Q: The target is a polyketide cyclase from Actinomycetota: MGSRPLHYRFTVVVSGSTPDVSFEPREFVERYVAAWNGCDTDAMAQLITDDIVWADPALPGPARGIPAVREFMRTSCRAFPDLHFGEPDPPTLALTGDLVLWAWYMEGTHRGPIDPPGFRATGRTMRVEGVDQWTMRDDRIARYRAFYDMNDVARQLGIVPAPGSRAERGMVALQRLQARLSRR

The starting design is a 66-residue minibinder: MTWLDSLAEAAVSTAEQEGSIAVKVSYSQAPRYIRLAREVARRAGLRVRVRPDGDTVEVVVYQPRS

A model of the two together, with the target as the first chain:
């Protein structure tokens, strides 16, 4: 079933509606934000399906199933104990068929390890703006995909050097040495 | 990078899956968003329609008829 018919006419962020009025998008967003901001993996488990596929630029491959999403949340909240999701002003929420687009920002202070791969806390703050795409089934997220610039996050945290910096030149020099030493 | 870049990518991804999606942006955001959406949509073979709607601009990304 595609959404080629344009009978879905709402793009109003706050009052968007569908032909099926059982799904309340603003209430869902509030629960989703509360789950993240409280690092409440039990609350998140109520918002996603058992067979959730969760794609995020911070993950090397999708997290599949509720236990994997719980672990991703715990890792994120350990790295950023003050993790905070908010919405741009005005809020942007768009729906078509079973898909929801939701705009957000996220802030945090890097006070815990990012493990894997084991980056130590840097004490730096970061702010990133992004958009989530949710595929809904039975009023829960069945497929999740985040759109944001993970390289920008890594630069803010000092994990990846700025282009042209001394740190970048040092990283290149180390890579050249490692490549040379790996000859056997 | 702003969330408008991410919104353009997400809107095109959504329209590829569902046929279309309409998003409303403020008049101040509209010129940048429309440009971003048209560029991403063009690479994906999709089209963009723009319509003023009160205090906002409605931008629809959609699959062309074939």
């Amino acid at each position: 079933m595609g959404s080629r018919p344009l009978h879905y006419r709402f793009t109003v962020v706050v009052s968007g509606s569908t032909p099926d009025v059982s799904f309340e998008p603003r209430e869902f967003v509030e629960r989703y934000v509360a789950a993240w901001n409280g690092c409440d993996t039990d609350a998140m488990a109520q918002l996603i399906t058992d067979d959730i596929v969760w794609a995020d630029p911070a993950l090397p491959g999708p997290a599949r199933g509720i236990p994997a999403v719980r672990e991703f949340m715990r890792t994120s909240c350990r790295a950023f104990p003050d993790l905070h999701f908010g919405e741009p002003d005005p809020p942007t929420l768009a729906l078509t068929g079973d898909l929801v687009l939701w705009a957000w920002y996220m802030e945090g202070t890097h006070r815990g390890p990012i493990d894997p791969p084991g980056f130590r806390a840097t004490g730096r703050t970061m702010r990133v703006e992004g958009v989530d795409q949710w595929t809904m089934r039975d009023d829960r997220i069945a497929r999740y995909r985040a759109f944001y610039d993970m390289n920008d996050v890594a630069r803010q945290l000092g994990i990846v050097p700025a282009p042209g910096s001394r740190a970048e030149r040092g990283m290149v020099a180390l890579q050249r040495l490692q490549a040379r030493l790996s000859r056997r | 990078m702003t969330w408008l870049d991410s919104l353009a990518e997400a809107a095109v991804s959504t329209a590829e899956q569902e046929g279309s999606i309409a998003v409303k942006v403020s008049y101040s955001q509209a010129p940048r968003y429309i440009r971003l959406a048209r560029e991403v949509a063009r690479r994906a073979g999709l089209r963009v329609r723009v319509r003023p709607d009160g205090d906002t601009v409605e931008v629809v990304v959609y699959q062309p008829r074939s």

Where do they meet?

A: The binder's first helix lies across the target's strands. Binder L7 and A10 cover a hydrophobic patch formed by target L101, V131 and F147, while binder S13, T14 and Q17 hydrogen bond to target Q133. The binder's first strand runs past target A94 and T96. All structures and outcomes here are predictions, with no binding measurements behind them.

Q: With the start as the running best, what does L7V+K24M do?

A: It underperforms badly in silico. Binder L7 normally rests against target V131, while K24, on the first strand, grazes target V12. The candidate cannot be placed reliably, so a gap left by the shorter valine is only a possible cause.

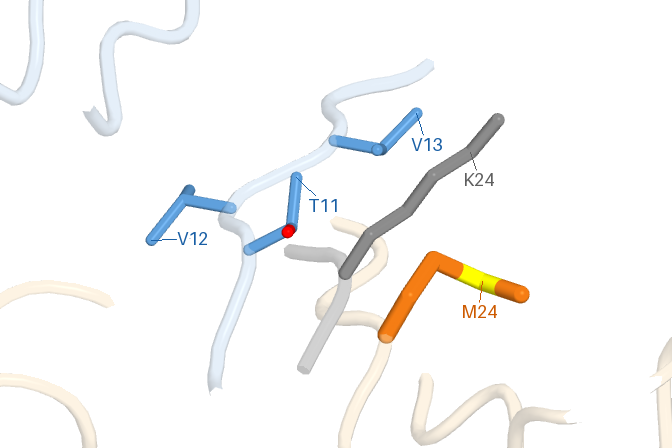
Binder K24M near target T11, V12 and V13, with the old side chain gray, the new one orange and target residues blue. In every panel, a dashed line is a polar contact in that particular model; the description keeps to bonds found in a majority of the models.

Q: What about Q17T+I21T?

A: This candidate also underperforms by a wide margin. Binder Q17 touches target L99 and bonds to Q133, but T17 holds neither. Binder I21 fits against target A94, T96 and L101, whereas T21 only brushes L101. Threonine may lack the reach at either position.

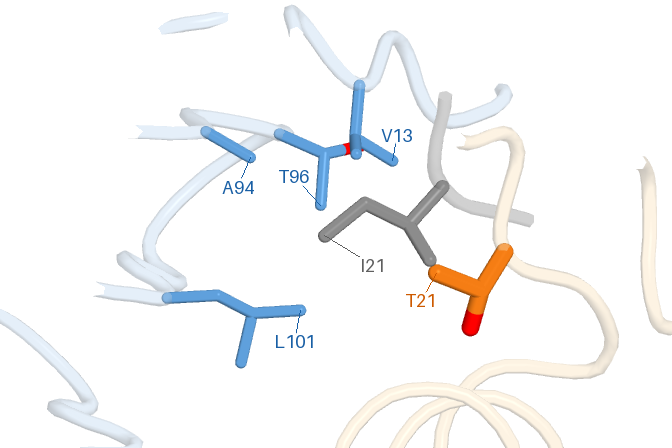
Binder I21T beside target A94, T96 and L101.

Q: How does S20T+E58L fare?

A: It performs about level with the running best, which stays. Binder position 20 loses its backbone hydrogen bond to target T96, and L58, on the third strand, gains a faint contact with target V13. That bond appears dispensable, unless the leucine compensates.

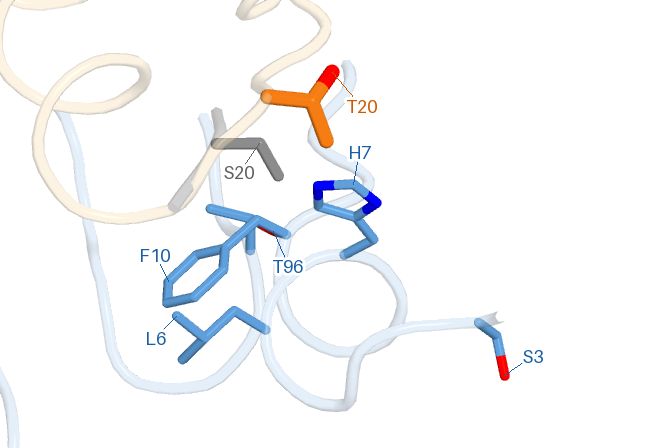
Binder S20T with target T96, F10 and H7.

Q: And W3F+A11Y, both in the first helix?

A: The pair underperforms in silico. Binder W3 reaches target P88 and T92; F3 leaves them for target G130 and V131. Binder Y11 presses more fully on target L101 than alanine does. The binder shifts, and its S6 loses a hydrogen bond to the backbone of target F147, so either size change may unseat the helix.

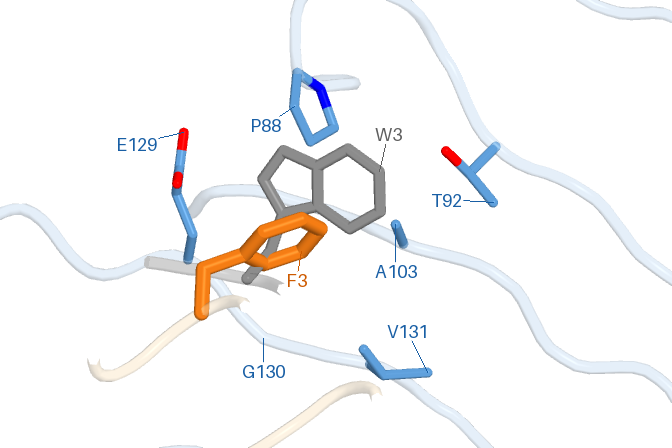
Binder W3F among target P88, T92, A103, E129 and V131.

Q: What happens with A10Q+E58H?

A: It underperforms severely, with no dependable placement. Binder A10 nestles among target L101, V131 and F147, where glutamine is probably too long and polar. Binder E58 has no lasting contact to lose, making position 10 the likelier cause.

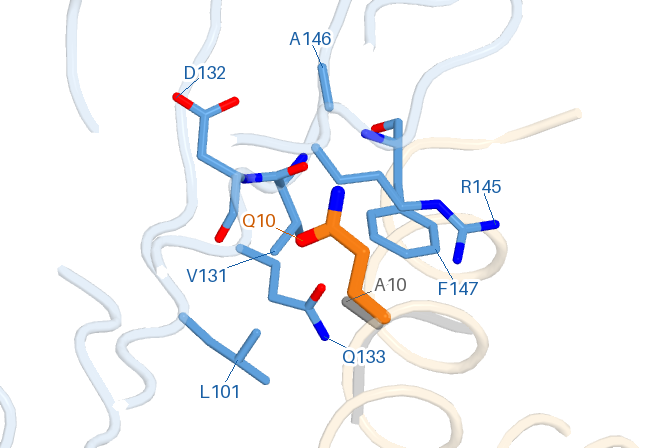
Binder A10Q, overlaid on the earlier pose, near target L101, V131 and F147.

Q: And A10E+A22E?

A: Again the candidate underperforms heavily, and its position is uncertain. Glutamate at binder position 10 would push a charge into the hydrophobic patch, which is usually costly. Binder A22, on the first strand, only skims target A94, though its mutation may contribute.

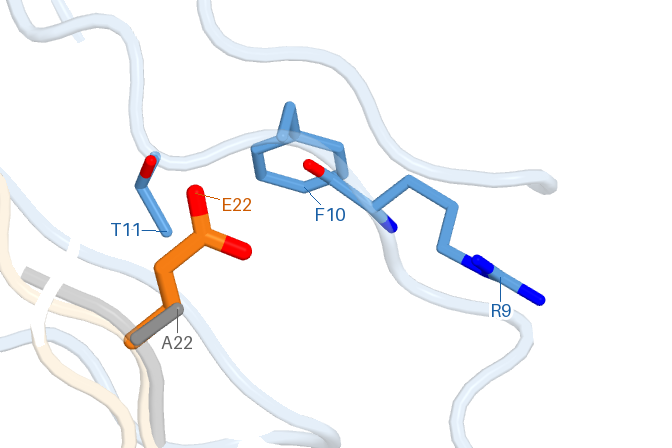
Binder A22E, overlaid on the earlier pose, near target R9, F10 and T11.

Q: What does I21N+K24R do to the first strand?

A: In silico, it greatly underperforms. Binder N21 hydrogen bonds to target T96 but gives up isoleucine's packing against target A94 and L101. Binder R24 finds no stable partner. As with threonine, a polar side chain seems a poor substitute for hydrophobic bulk at position 21.

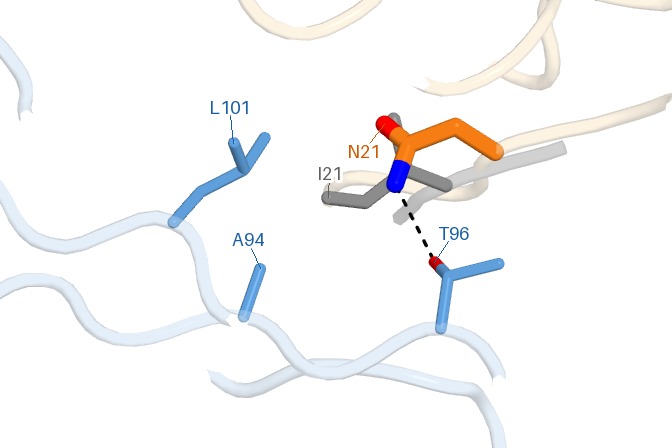
Binder I21N facing target A94, T96 and L101.

Q: How about S6H+Q29D?

A: It outperforms the start in silico and becomes the running best. Binder H6 keeps serine's packing, adds target Y148, and hydrogen bonds to the backbone of target E129 instead of F147. Binder L7 also reaches target L101. The broader contact may help, but D29, in the binder's second helix, cannot be excluded despite making no persistent contact.

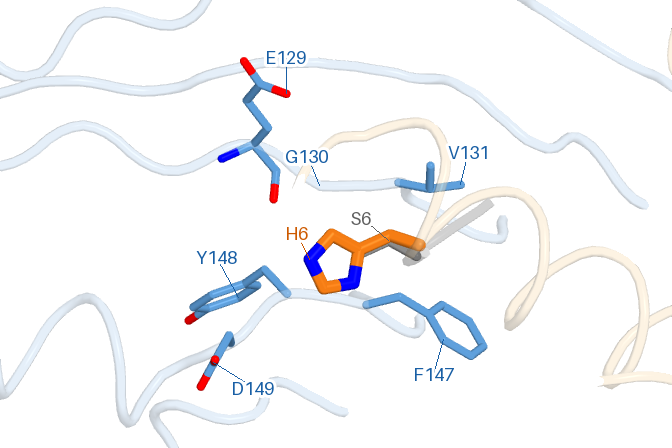
Binder S6H with target E129, G130, V131, F147 and Y148.

Q: From there, what does W3H+H6S give?

A: It outperforms the running best and replaces it, carrying H3, S6 and D29 forward. Binder H3 keeps tryptophan's contacts with target P88, A103 and E129 and adds a hydrogen bond to E129. It lets go of target T92, which binder L7 picks up in place of L101. The restored S6 bonds to target F147's backbone again. A compact polar ring plausibly suits the neighbouring glutamate, though the two mutations are not separated.

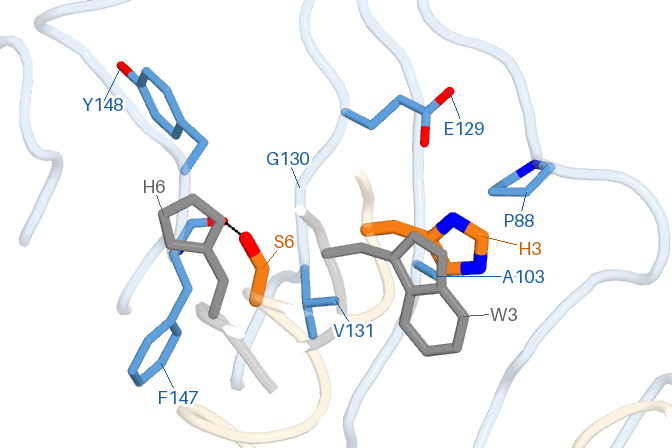
Binder W3H+H6S near target P88, A103, E129 and F147.

Q: What comes of L7F+S26A?

A: This one underperforms sharply. Binder F7 adds target F10, A94 and L101 to leucine's contacts, but binder H3 loses packing with target E129, and binder E18 and S20 release target T96. Binder loop position 26 merely swaps one glancing contact for another. The larger ring may gain its contacts at its neighbours' expense.

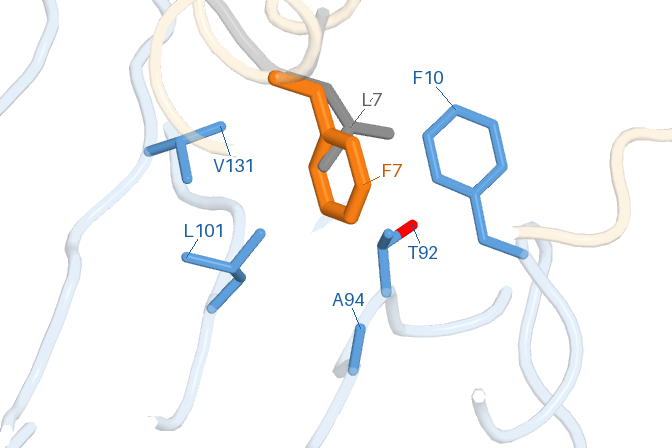
Binder L7F among target F10, T92, A94, L101 and V131.

Q: And H3F+A10E?

A: It underperforms drastically in silico, yielding no trustworthy arrangement. Phenylalanine cannot make histidine's side-chain hydrogen bond to target E129, and glutamate again puts charge where binder A10 meets hydrophobic residues. Either could be responsible.

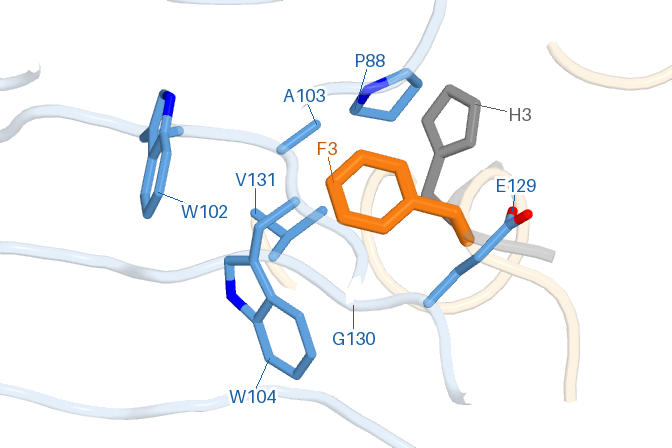
Binder H3F, overlaid on the earlier pose, near target P88, A103 and E129.

Q: How does H3K+A10G compare?

A: It underperforms by a long way. Binder K3 retains the packing and backbone bond at target E129, but loses the additional hydrogen bond and forms no salt bridge. Binder G10 makes only light contact with target L101, Q133 and F147. Glycine probably underfills the space and may loosen the helix.

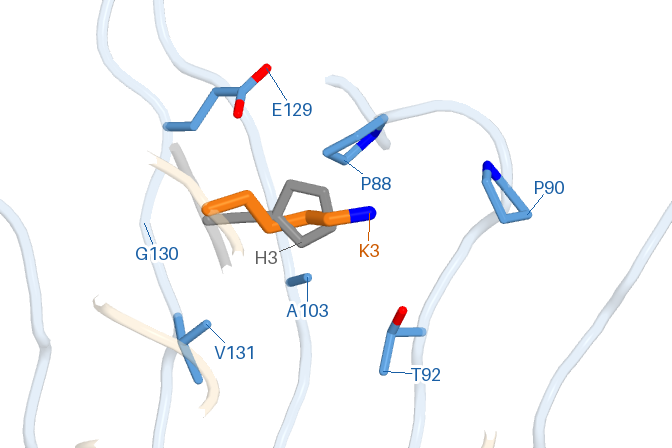
Binder H3K beside target P88, A103 and E129.

Q: What about H3V+Y27R?

A: The candidate strongly underperforms. Binder V3 still touches target E129, but without histidine's hydrogen bonds or its contacts with target P88 and A103. The binder moves, and its L7 leaves target T92. Binder loop position 27 engages the target with neither side chain, which points toward valine being too small.

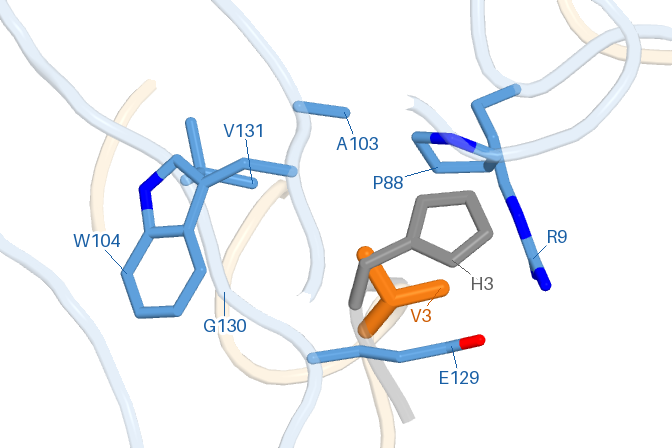
Binder H3V with target P88, A103 and E129.

Q: What is the result of S13D+E18M?

A: It outperforms in silico, and both mutations join the running best. Binder D13 keeps serine's contacts with target Q133 and F147 and adds a salt bridge to target R145. Binder M18 lies against target T96 and L99, as glutamate does, and binder A22 now meets target V13. Charge pairing and a less polar neighbour for L99 could both help.

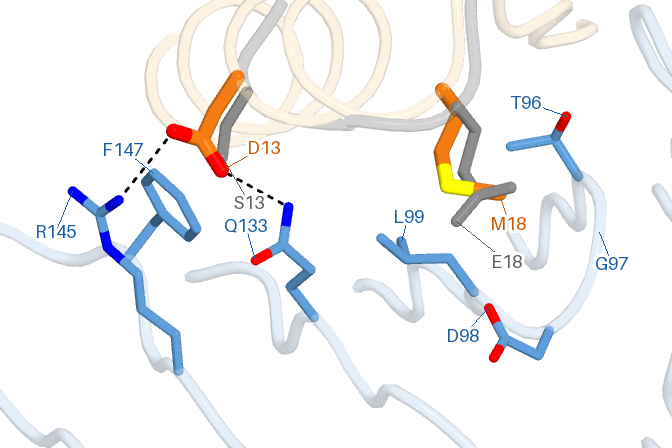
Binder S13D+E18M near target T96, L99, Q133, R145 and F147.

Q: And D13N+S20H?

A: It roughly matches the running best and is not carried forward. Binder N13 holds target Q133 and F147 but loses the salt bridge. Binder H20 keeps the backbone bond to target T96 and trades serine's hydrogen bond with target S15 for another to T96. Either the salt bridge matters little or histidine offsets its loss.

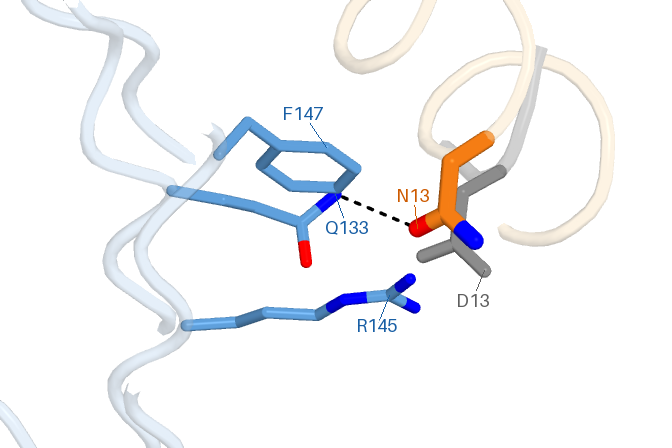
Binder D13N beside target Q133, R145 and F147.

Q: How does V23A+K24I do?

A: It underperforms substantially in silico. Binder K24 rests on target T11 in the running best, whereas I24 only grazes T11 and V13. Binder position 23 makes marginal contact either way. Binder A22 and S26 lose target V13 and P90, respectively, suggesting a less settled strand, though these modest changes hardly explain so large a drop.

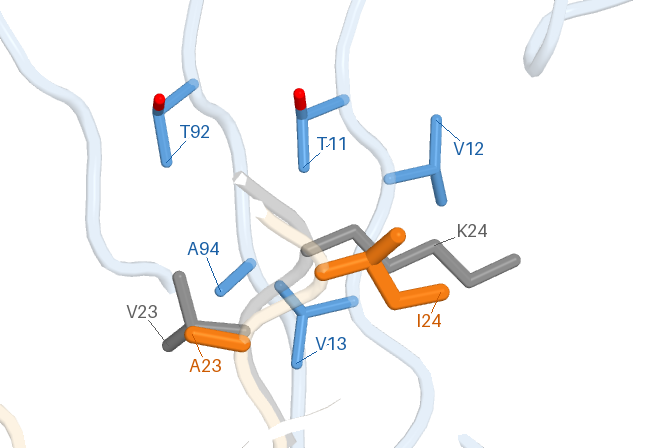
Binder V23A+K24I near target T11, V13, T92 and A94.

Q: Which design is best overall?

A: The one carrying W3H+S13D+E18M+Q29D, which far outperforms the start in silico and has a confidently predicted interface: MTHLDSLAEAAVDTAEQMGSIAVKVSYSDAPRYIRLAREVARRAGLRVRVRPDGDTVEVVVYQPRS

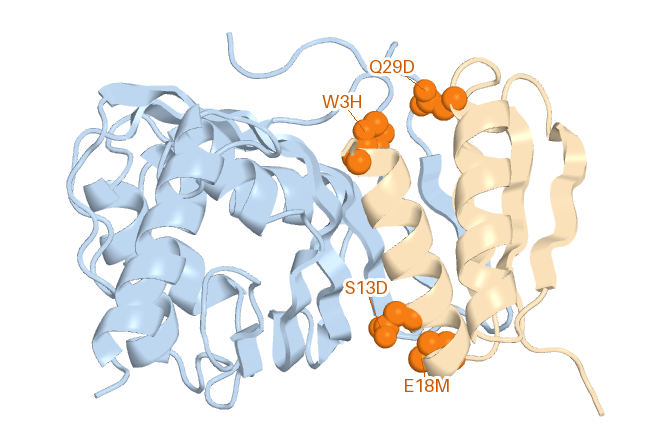
The final complex, with the target pale blue, the binder pale orange and side chains differing from the start as orange spheres.

Q: What does this target want from a binder?

A: The predictions favor a helix fitted closely to target L101, V131 and F147, with leucine at binder position 7, alanine at 10, and isoleucine at 21 on the following strand. Around that core, they favor histidine at 3 for target E129, serine or histidine at 6 to bond with the target's backbone, aspartate or asparagine at 13 for target Q133, and methionine at 18 beside target L99.

They disfavor glycine or long polar side chains at binder position 10, valine or phenylalanine at 7, short polar residues at 21, and phenylalanine, lysine or valine at 3. They also lean toward keeping binder Q17, V23 and K24. Because the mutations come in pairs, each preference is an inference, best supported at positions 3, 7, 10 and 21, where different substitutions and the contacts point the same way.